# Nineteen variants of a minibinder against the DsbD N-terminal domain

The target was a protein from an Acidobacteriota bacterium, annotated as containing the N-terminal domain of the thiol:disulfide interchange protein DsbD.

Target sequence: MAAVGLCGVLTSRAQGQTLAPKPGSLRHISVEPGQSAPDVAPGATLTLFAEVTPAAGVHVYAPGAKAFDFIPVSIVLTPNASISAGNPRFPPAQTSPPGALDEKVPIYGKAFRISQPVLVRPTVKRGEVLTISGTVNYQACDDRLCYPPSSVPVHWTVSVK

Starting design, 63 residues: MSLSEEEFEEYARRLEEIYRDYGLDIDDPAMFRFFFRSARLFFPGLTEAEFERIIAEVRRRLR

A model of the two together, with the target as the first chain:
């Protein structure tokens, strides 16, 4: 009991106090995986995409949001010995509407793409199929309130050729 | 009161949904502070006493 409880507690705290909704509960974004090519050679780079769509009337905080402990959108890959993650790229953000906040805050109110470069290590064998996993972490608000930070798991399947 | 009756009802309804969907404890003081600070972003004149009334209504609905 104690070992299981510690494991579960640490996992919850590792998500930066993100409180995921129960399964089947309302989510404020959807995320669709994409990638720059269906396959990649050992030692080469492939770009993974996360196509993020906020729900109607919802926005998420973009990188650079610093007011009120906002959690800006991020992507974190699960550690994987077959790859090396590069720095993710985020498209230009819009600013929050006047009067919603005291300062301009970078947000995404429309669908946007996160681009996550990965280097497939040269030791990976041709013919392997890599399953790459990660999460998109976010905090959403609408015109009246902000939701607790949350996350969406994302998976990619990459053929090494 | 900083909120109209319509705004109070809408806010209470939406917070009830969040507490249910996230499995939050209505008596968690950290969640109280988070949502109070969040509400003040949209309603700068909102007092803690007014927000306590919203949370009391949410507590009633969660039963």
């Amino acid at each position: 009991m104690a070992a299981v409880g510690l494991c579960g507690v640490l996992t919850s705290r590792a998500q930066g106090q993100t409180l995921a909704p129960k399964p089947g509960s309302l989510r404020h974004i959807s995320v669709e995986p994409g990638q720059s090519a269906p396959d990649v050679a050992p030692g080469a780079t492939l770009t993974l995409f996360a196509e993020v769509t906020p729900a109607a009337g919802v926005h998420v905080y973009a990188p650079g949001a610093k007011a009120f402990d906002f959690i800006p959108v991020s992507i974190v890959l699960t550690p994987n010995a077959s790859i090396s993650a590069g720095n993710p790229r985020f498209p230009p953000a819009q600013t929050s509407p006047p009067g919603a906040l005291d300062e301009k805050v970078p947000i995404y109110g429309k669908a946007f793409r996160i681009s996550q470069p990965v280097l497939v290590r040269p030791t990976v064998k041709r013919g392997e199929v890599l399953t790459i996993s990660g999460t998109v972490n976010y905090q959403a608000c609408d015109d009246r309130l902000c939701y607790p930070p949350s996350s969406v798991p994302v998976h990619w399947t990459v053929s090494v050729k | 009161m900083s909120l109209s009756e319509e705004e109070f009802e809408e806010y209470a309804r939406r917070l009830e949904e969040i507490y249910r969907d996230y499995g939050l404890d209505i008596d968690d003081p950290a969640m109280f502070r988070f949502f109070f600070r969040s509400a003040r972003l949209f309603f700068p004149g909102l007092t803690e006493a007014e927000f306590e009334r919203i949370i009391a209504e949410v507590r009633r609905r969660l039963r």

The binder began with two helices set against the target's loop from Asp142 to Pro148. Its first helix also reached the target's Leu19 to Ser25 stretch, while the second extended to the target's Phe68, Asp69, Phe70 and Leu101.

Every structure and outcome here was computed from predicted complexes, and none was measured. Each variant was built on and compared with the baseline, the best design up to that point.

## 1. p.Arg14Tyr

Arg14, in the first helix, formed a salt bridge with target Asp142, packed against target Leu145 and hydrogen-bonded to target Tyr147. With p.Arg14Tyr, the binder was predicted to hold the target less firmly, and the substitution was dropped. No reliable binding arrangement emerged, so any explanation is tentative, but a neutral ring cannot replace the charge pairing.

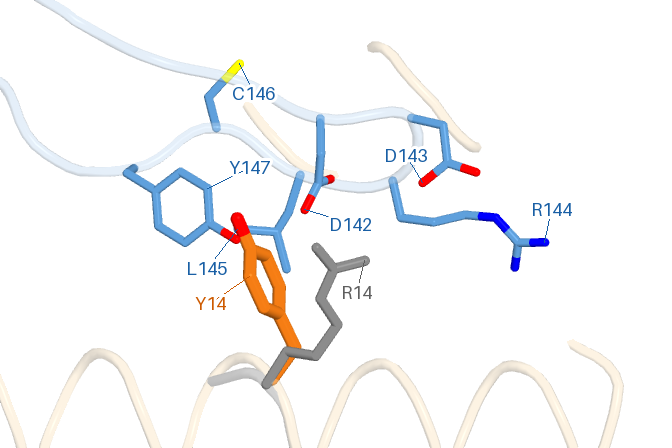
Position 14 near target Asp142, Leu145 and Tyr147, with p.Arg14Tyr laid onto the earlier pose (old side chain gray, new one orange, target residues blue). Only one of the repeated predictions is pictured each time, with dashes for its possible hydrogen bonds; the discussion ignores those that don't recur across predictions.

## 2. p.Arg14Lys

The same arginine, the partner of target Asp142, became lysine. When p.Arg14Lys was introduced, the modelled complex was tighter, and this became the baseline.

Lys14 kept the salt bridge and lay against target Arg144. The binder's Glu10 and Leu15 gained contacts, while its Ile18 and Met31 lost some. A slimmer positive side chain may have let the helix settle better against the loop.

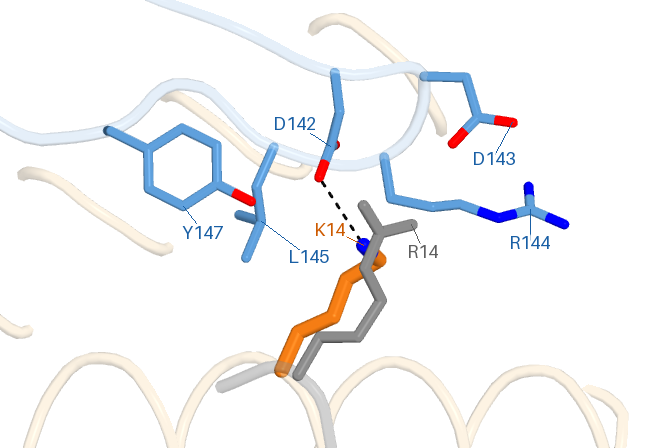
The p.Arg14Lys site beside target Asp142, Arg144 and Leu145.

## 3. p.Phe34Trp/p.Phe42Thr

In the second helix, Phe34 rested on target Tyr147 and Pro148, and Phe42 covered target Ala100, Leu101 and Asp143 through Cys146. The pair sharply lowered predicted affinity and was discarded.

Trp34 met target Gln139, Cys146 and Tyr147 but left Pro148. Thr42 reached only target Arg144, hydrogen-bonding to its backbone. Losing the broad phenylalanine surface probably hurt, though the tryptophan may share the blame.

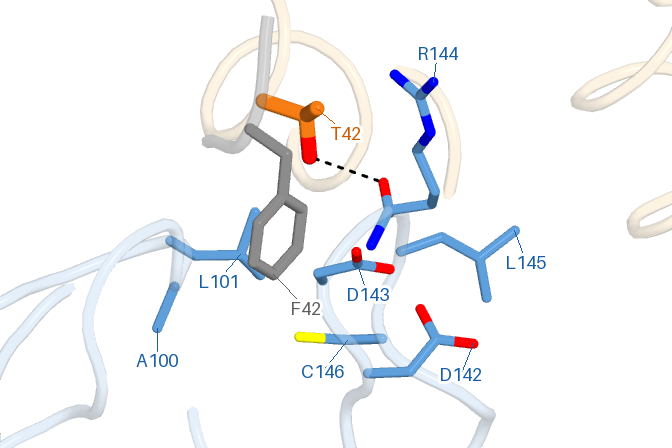
The p.Phe42Thr site among target Ala100, Leu101 and Asp142 to Cys146.

## 4. p.Glu10Tyr/p.Phe42Gln

Glu10, in the first helix, paired with target Arg144 but sat near the like charge of Asp143; Phe42 spanned that same turn. Predicted affinity worsened with this pair, and the baseline stood.

Tyr10 hydrogen-bonded to target Asp142, while the binder's Lys14 lost its salt bridge there. Gln42 touched only target Asp143 and Arg144. Either the broken charge pairs or the reduced packing could explain the decline.

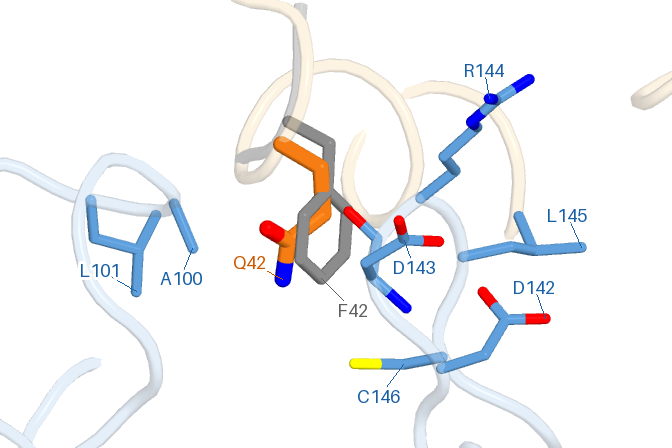
The p.Phe42Gln site near target Leu101, Asp143 and Arg144.

## 5. p.Phe35Ile/p.Ala39Leu

On the second helix, Phe35 lay against target Pro148 and Ala39 just grazed target Arg144 and Leu145. With both substitutions in place, predicted binding was weaker, so neither was kept.

Leu39 reached target Leu145, but Ile35 made no lasting contact, and the binder's Asp21 lost its backbone hydrogen bond to target Lys22. Aromatic rings stack well on proline, and losing that may have outweighed the new packing.

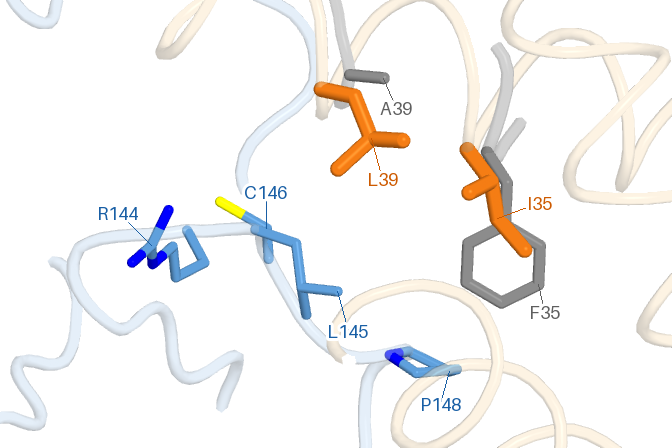
Substitutions p.Phe35Ile/p.Ala39Leu near target Leu145 and Pro148.

## 6. p.Glu7Asp/p.Phe34Met

Glu7, early in the first helix, had no stable partner on the target, while Phe34 touched target Tyr147 and Pro148. This variant performed better than the baseline in the prediction and replaced it.

Asp7 formed a salt bridge with target Arg144, Met34 stayed on target Pro148, and the binder's Lys14 and Ser38 gained packing on target Leu145. The new charge pair or the more flexible methionine could have helped; their effects were not separated.

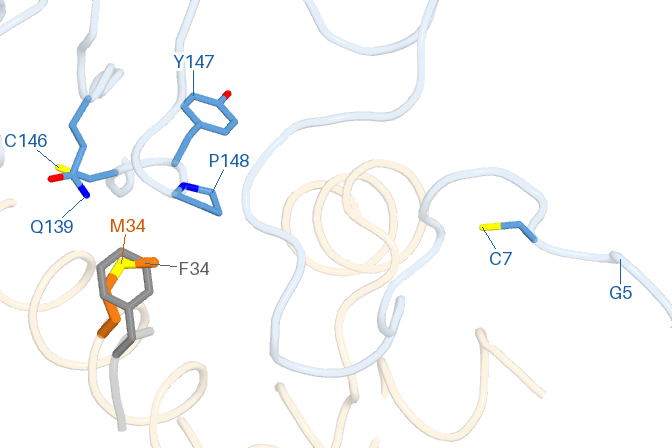
The p.Phe34Met site beside target Cys146, Tyr147 and Pro148.

## 7. p.Phe35Trp

Phe35, which leaned on target Pro148, was enlarged to tryptophan. The binder was predicted to hold the target far less firmly, and phenylalanine stayed. The modelling gave no trustworthy placement. Together with the isoleucine variant, this suggests a space that suits a single ring but cannot take a larger one.

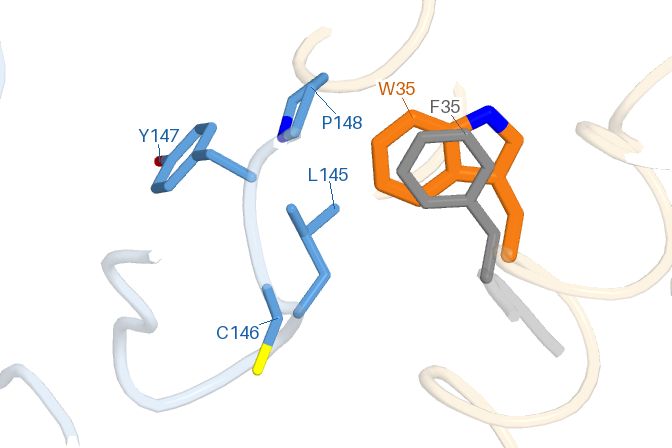
The p.Phe35Trp site near target Leu145 to Pro148.

## 8. p.Tyr22Met/p.Leu24Thr

Tyr22, at the end of the first helix, contacted target Leu19, Ala20, Pro21, His28 and Pro148, with a hydrogen bond to His28. Leu24, in the following loop, only brushed target Pro148. With the pair introduced, the modelled complex was weaker, and both were rejected.

Met22 retained only target Pro148, and Thr24 skimmed target Pro21. The binder's Asp21 traded its backbone bond to target Lys22 for bonds to Ser25. Methionine apparently could not bridge the two target segments as the ring had.

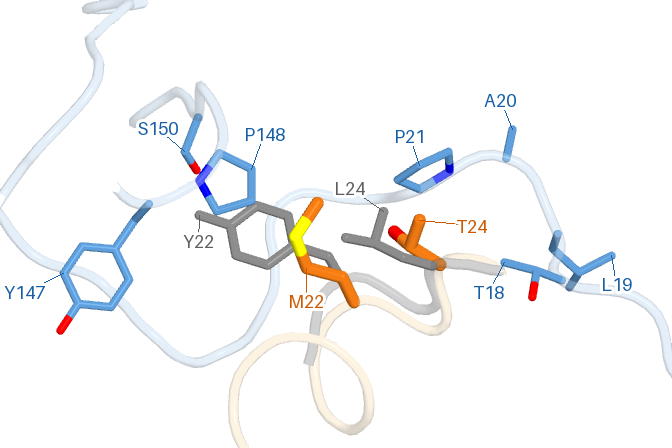
Substitutions p.Tyr22Met/p.Leu24Thr near target Leu19, Pro21 and Pro148.

## 9. p.Ala39Gly/p.Phe42Tyr

Ala39 sat at the edge of target Arg144 and Leu145, and Phe42 now touched target Cys141 and Asp143 to Leu145. These substitutions greatly lowered predicted affinity and were not retained.

Gly39 lost touch with the target, but Tyr42 packed broadly and hydrogen-bonded to the backbone of target Asp142. The contacts hardly explain so large a drop. Glycine may have loosened the helix, or the added hydroxyl may have fitted poorly.

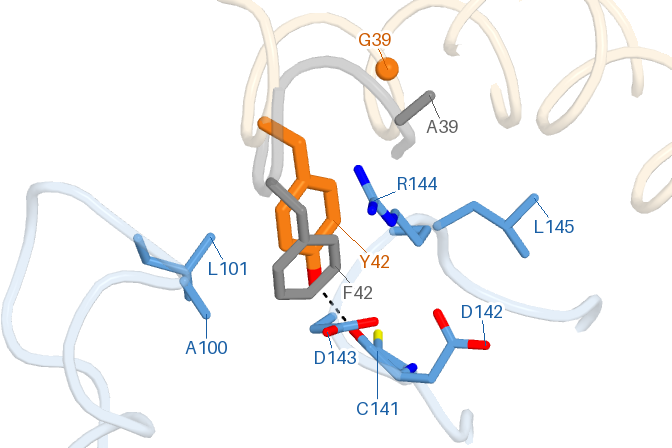
Substitutions p.Ala39Gly/p.Phe42Tyr near target Ala100 and Asp142 to Leu145.

## 10. p.Tyr22Met/p.Phe42Leu

Tyr22 met target Pro148 and the Leu19 to Pro21 stretch, while Phe42 covered the turn around target Arg144. Predicted affinity worsened greatly with this pair, which was set aside. The binder could not be placed with confidence. Removing a ring from each end of the interface plausibly left too little to position it.

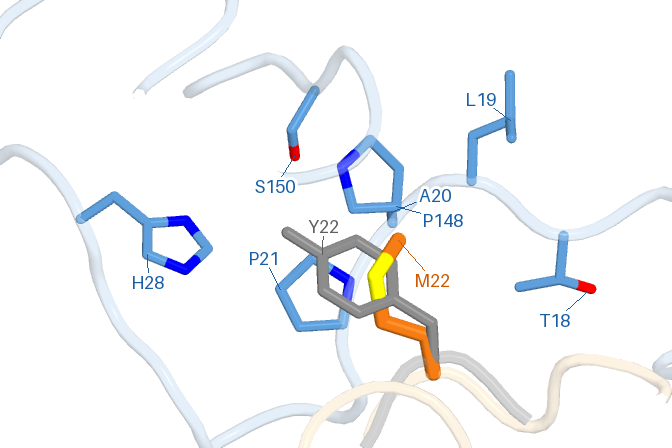
The p.Tyr22Met substitution laid onto the earlier pose, near target Leu19, Pro21, His28 and Pro148.

## 11. p.Tyr22Val

Tyr22, bridging target Pro21, His28 and Pro148, was changed on its own. With p.Tyr22Val in place, predicted binding was much weaker, so tyrosine remained.

Val22 made no consistent contact, and the binder's neighbouring Asp21 lost its hold on target Lys22 and Ser25. This isolated the importance of position 22: valine is probably too short to anchor this end of the helix.

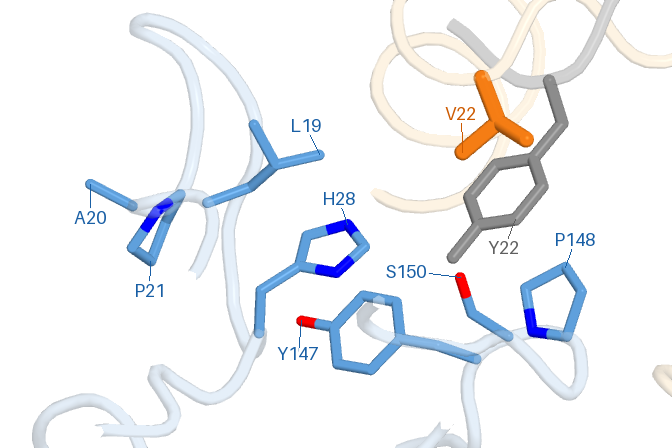
The p.Tyr22Val site facing target Leu19, Pro21, His28 and Pro148.

## 12. p.Glu10Lys/p.Asp21Glu

Glu10 lay against target Arg144, and Asp21 touched target Ser25 while bonding backbone to backbone with target Lys22. The variant was predicted to perform worse than the baseline and went no further.

Glu21 preserved both contacts and added a hydrogen bond to the backbone of target Leu26. Lys10, however, put a positive charge beside target Arg144, making repulsion the likelier cause.

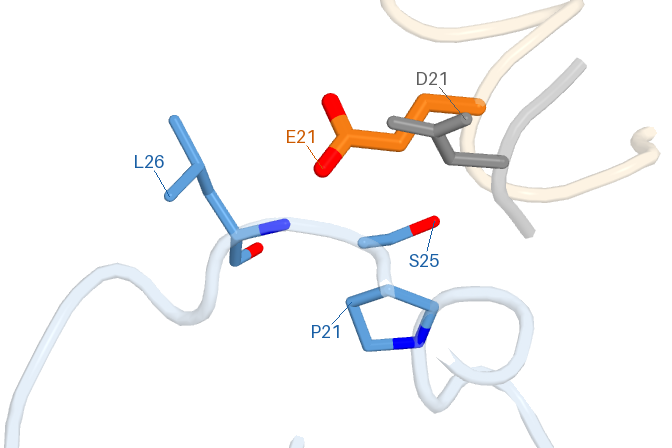
The p.Asp21Glu site beside target Pro21, Ser25 and Leu26.

## 13. p.Asp7Glu/p.Lys14Glu

Asp7 and Lys14 formed salt bridges with target Arg144 and Asp142, respectively. With glutamate at both positions, the binder was predicted to hold the target much less firmly, and the baseline was unchanged.

Glu7 disengaged, Glu14 paired with target Arg144 instead of Asp142, and the binder's Tyr11 and Leu15 came off target Leu145. Since the earlier baseline had carried Glu7, the charge reversal seems the stronger suspect.

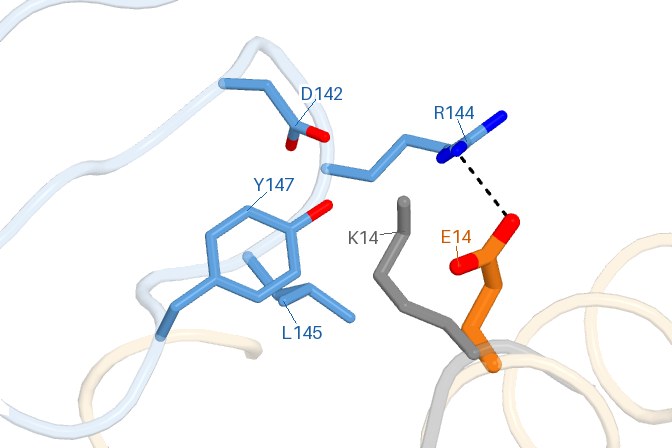
The p.Lys14Glu site near target Asp142, Arg144 and Leu145.

## 14. p.Ile18Leu/p.Asp21Ala

In the first helix, Ile18 packed against target Tyr147 and Pro148, and Asp21 met target Lys22 and Ser25. When these substitutions were introduced, the computed complex was weaker, and they were left behind.

Leu18 kept only target Tyr147. Ala21 preserved the backbone bond, which needs no particular side chain, but lost target Ser25. Either loss of packing may have mattered.

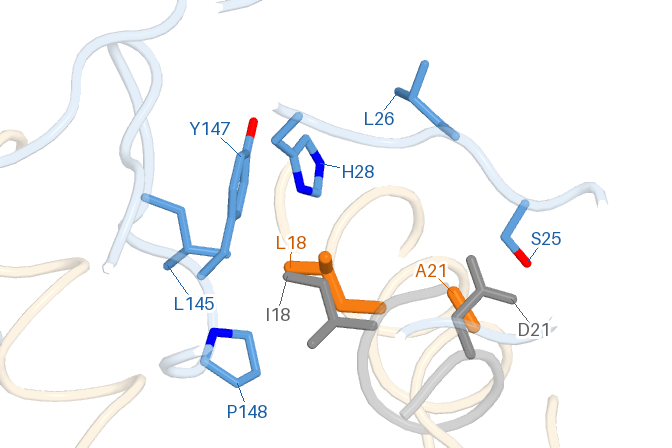
Substitutions p.Ile18Leu/p.Asp21Ala near target Ser25, Tyr147 and Pro148.

## 15. p.Ala39Ile/p.Leu41Met

Ala39 scarcely reached target Arg144 and Leu145, while Leu41, also in the second helix, touched target Phe70 and Leu101. The pair raised predicted affinity and became the new baseline.

Ile39 packed against target Leu145, as did the binder's Ile18, though its Tyr11 let go. Met41 lay against target Phe68 and Phe70, and its flexible, sulfur-containing chain may suit those rings. Leu39 had also reached target Leu145 in a variant predicted to be weaker, so that contact alone guarantees no gain.

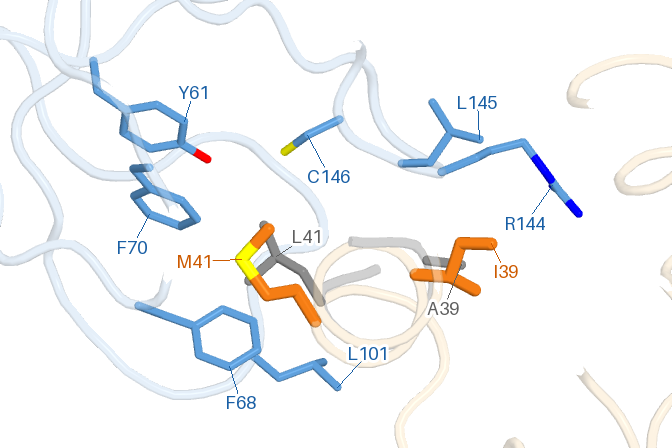
Substitutions p.Ala39Ile/p.Leu41Met near target Phe68, Phe70 and Leu145.

## 16. p.Ser2Gly/p.Glu17Gln

Neither Ser2, near the N-terminus, nor Glu17, in the first helix, had a regular target contact. Predicted affinity was roughly maintained, and the baseline stayed. The replacements also kept clear of the target, which probably explains the indifference.

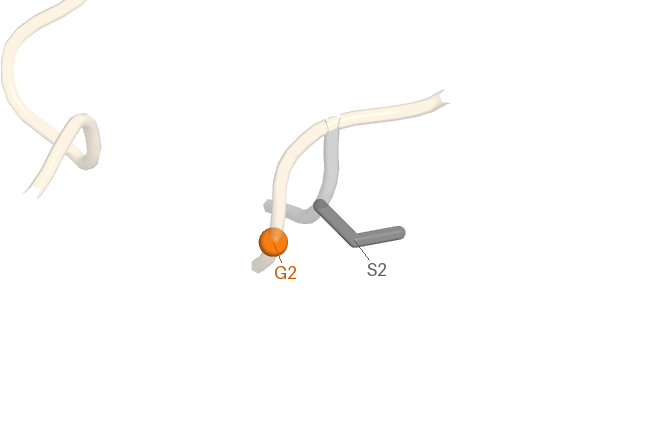
The p.Ser2Gly site, with no target residue close enough to draw.

## 17. p.Leu3Ile/p.Glu6Ala

Leu3, in the opening loop, and Glu6, in the first helix, made no sustained target contact. With both replaced, predicted binding was about the same, and the pair was not adopted. Ile3 and Ala6 likewise found no partner.

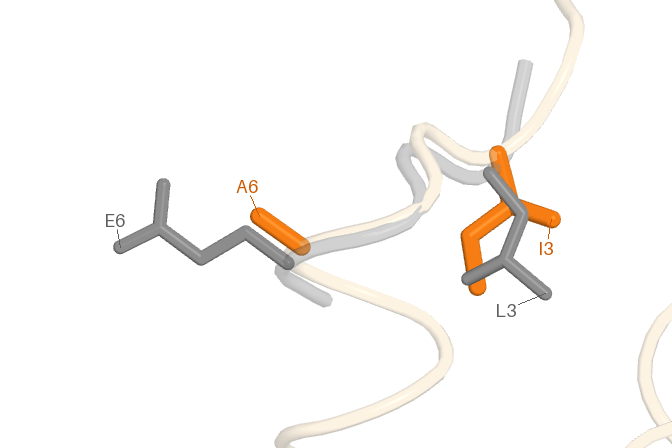
Substitutions p.Leu3Ile/p.Glu6Ala, with no target residue nearby.

## 18. p.Phe36Leu

Phe36 sat in the second helix without a stable target contact. The variant was predicted to perform on par with the baseline, which was retained. Leu36 did not engage the target either, so this ring seemed dispensable for the interface.

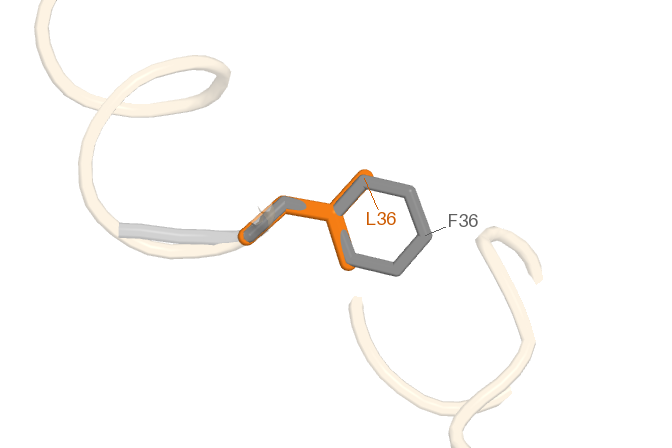
The p.Phe36Leu site, with no target residue in range.

## 19. p.Glu50Asp

Glu50, in the third helix, had no persistent target contact. With p.Glu50Asp, the binder was predicted to hold the target about as firmly, and glutamate was kept. Asp50 carried the same charge and also stayed off the interface.

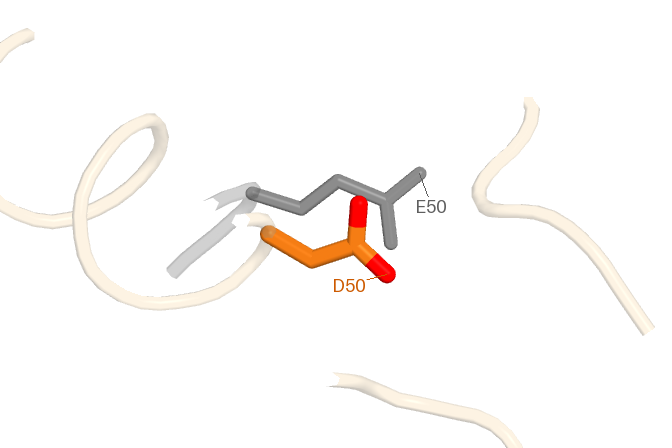
The p.Glu50Asp site, with no target residue near enough to show.

## What this target wants from a binder

The best design was variant 15, carrying p.Glu7Asp/p.Arg14Lys/p.Phe34Met/p.Ala39Ile/p.Leu41Met. Its modelled interface was confident, and it was predicted to bind far better than the starting design.

Final design: MSLSEEDFEEYARKLEEIYRDYGLDIDDPAMFRMFFRSIRMFFPGLTEAEFERIIAEVRRRLR

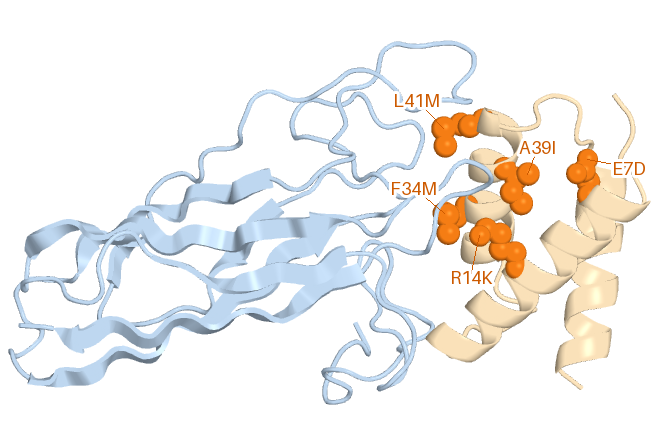
The final complex, with the target pale blue, the binder pale orange and side chains that differ from the start as orange spheres.

The predictions favor a largely hydrophobic grip on the target's Leu145 to Pro148 stretch. The binder's Leu15, Ile18 and Ile39 surrounded target Leu145, and its Ile18, Tyr22, Met34 and Phe35 surrounded target Pro148. Tyr22 also tied in target Leu19 to Pro21. At the other end, binder Phe42 covered the target's Asp143 to Leu145 turn, and binder Met41 met target Phe68 and Phe70.

Around that core, the predictions favor lysine at binder position 14 facing target Asp142, and acidic residues near target Arg144, although Asp7's salt bridge did not appear in the final model. Binder Arg37 paired with target Asp69, while binder Asp21 and Ser38 hydrogen-bonded to the backbone of target Lys22 and Cys146, respectively.

The predictions argue against losing the positive charge at binder position 14, shrinking Tyr22 or enlarging Phe35. Lysine at position 10 and replacements for Phe42 also look unfavorable, though these were tried only alongside other substitutions. Changes away from the interface made little predicted difference.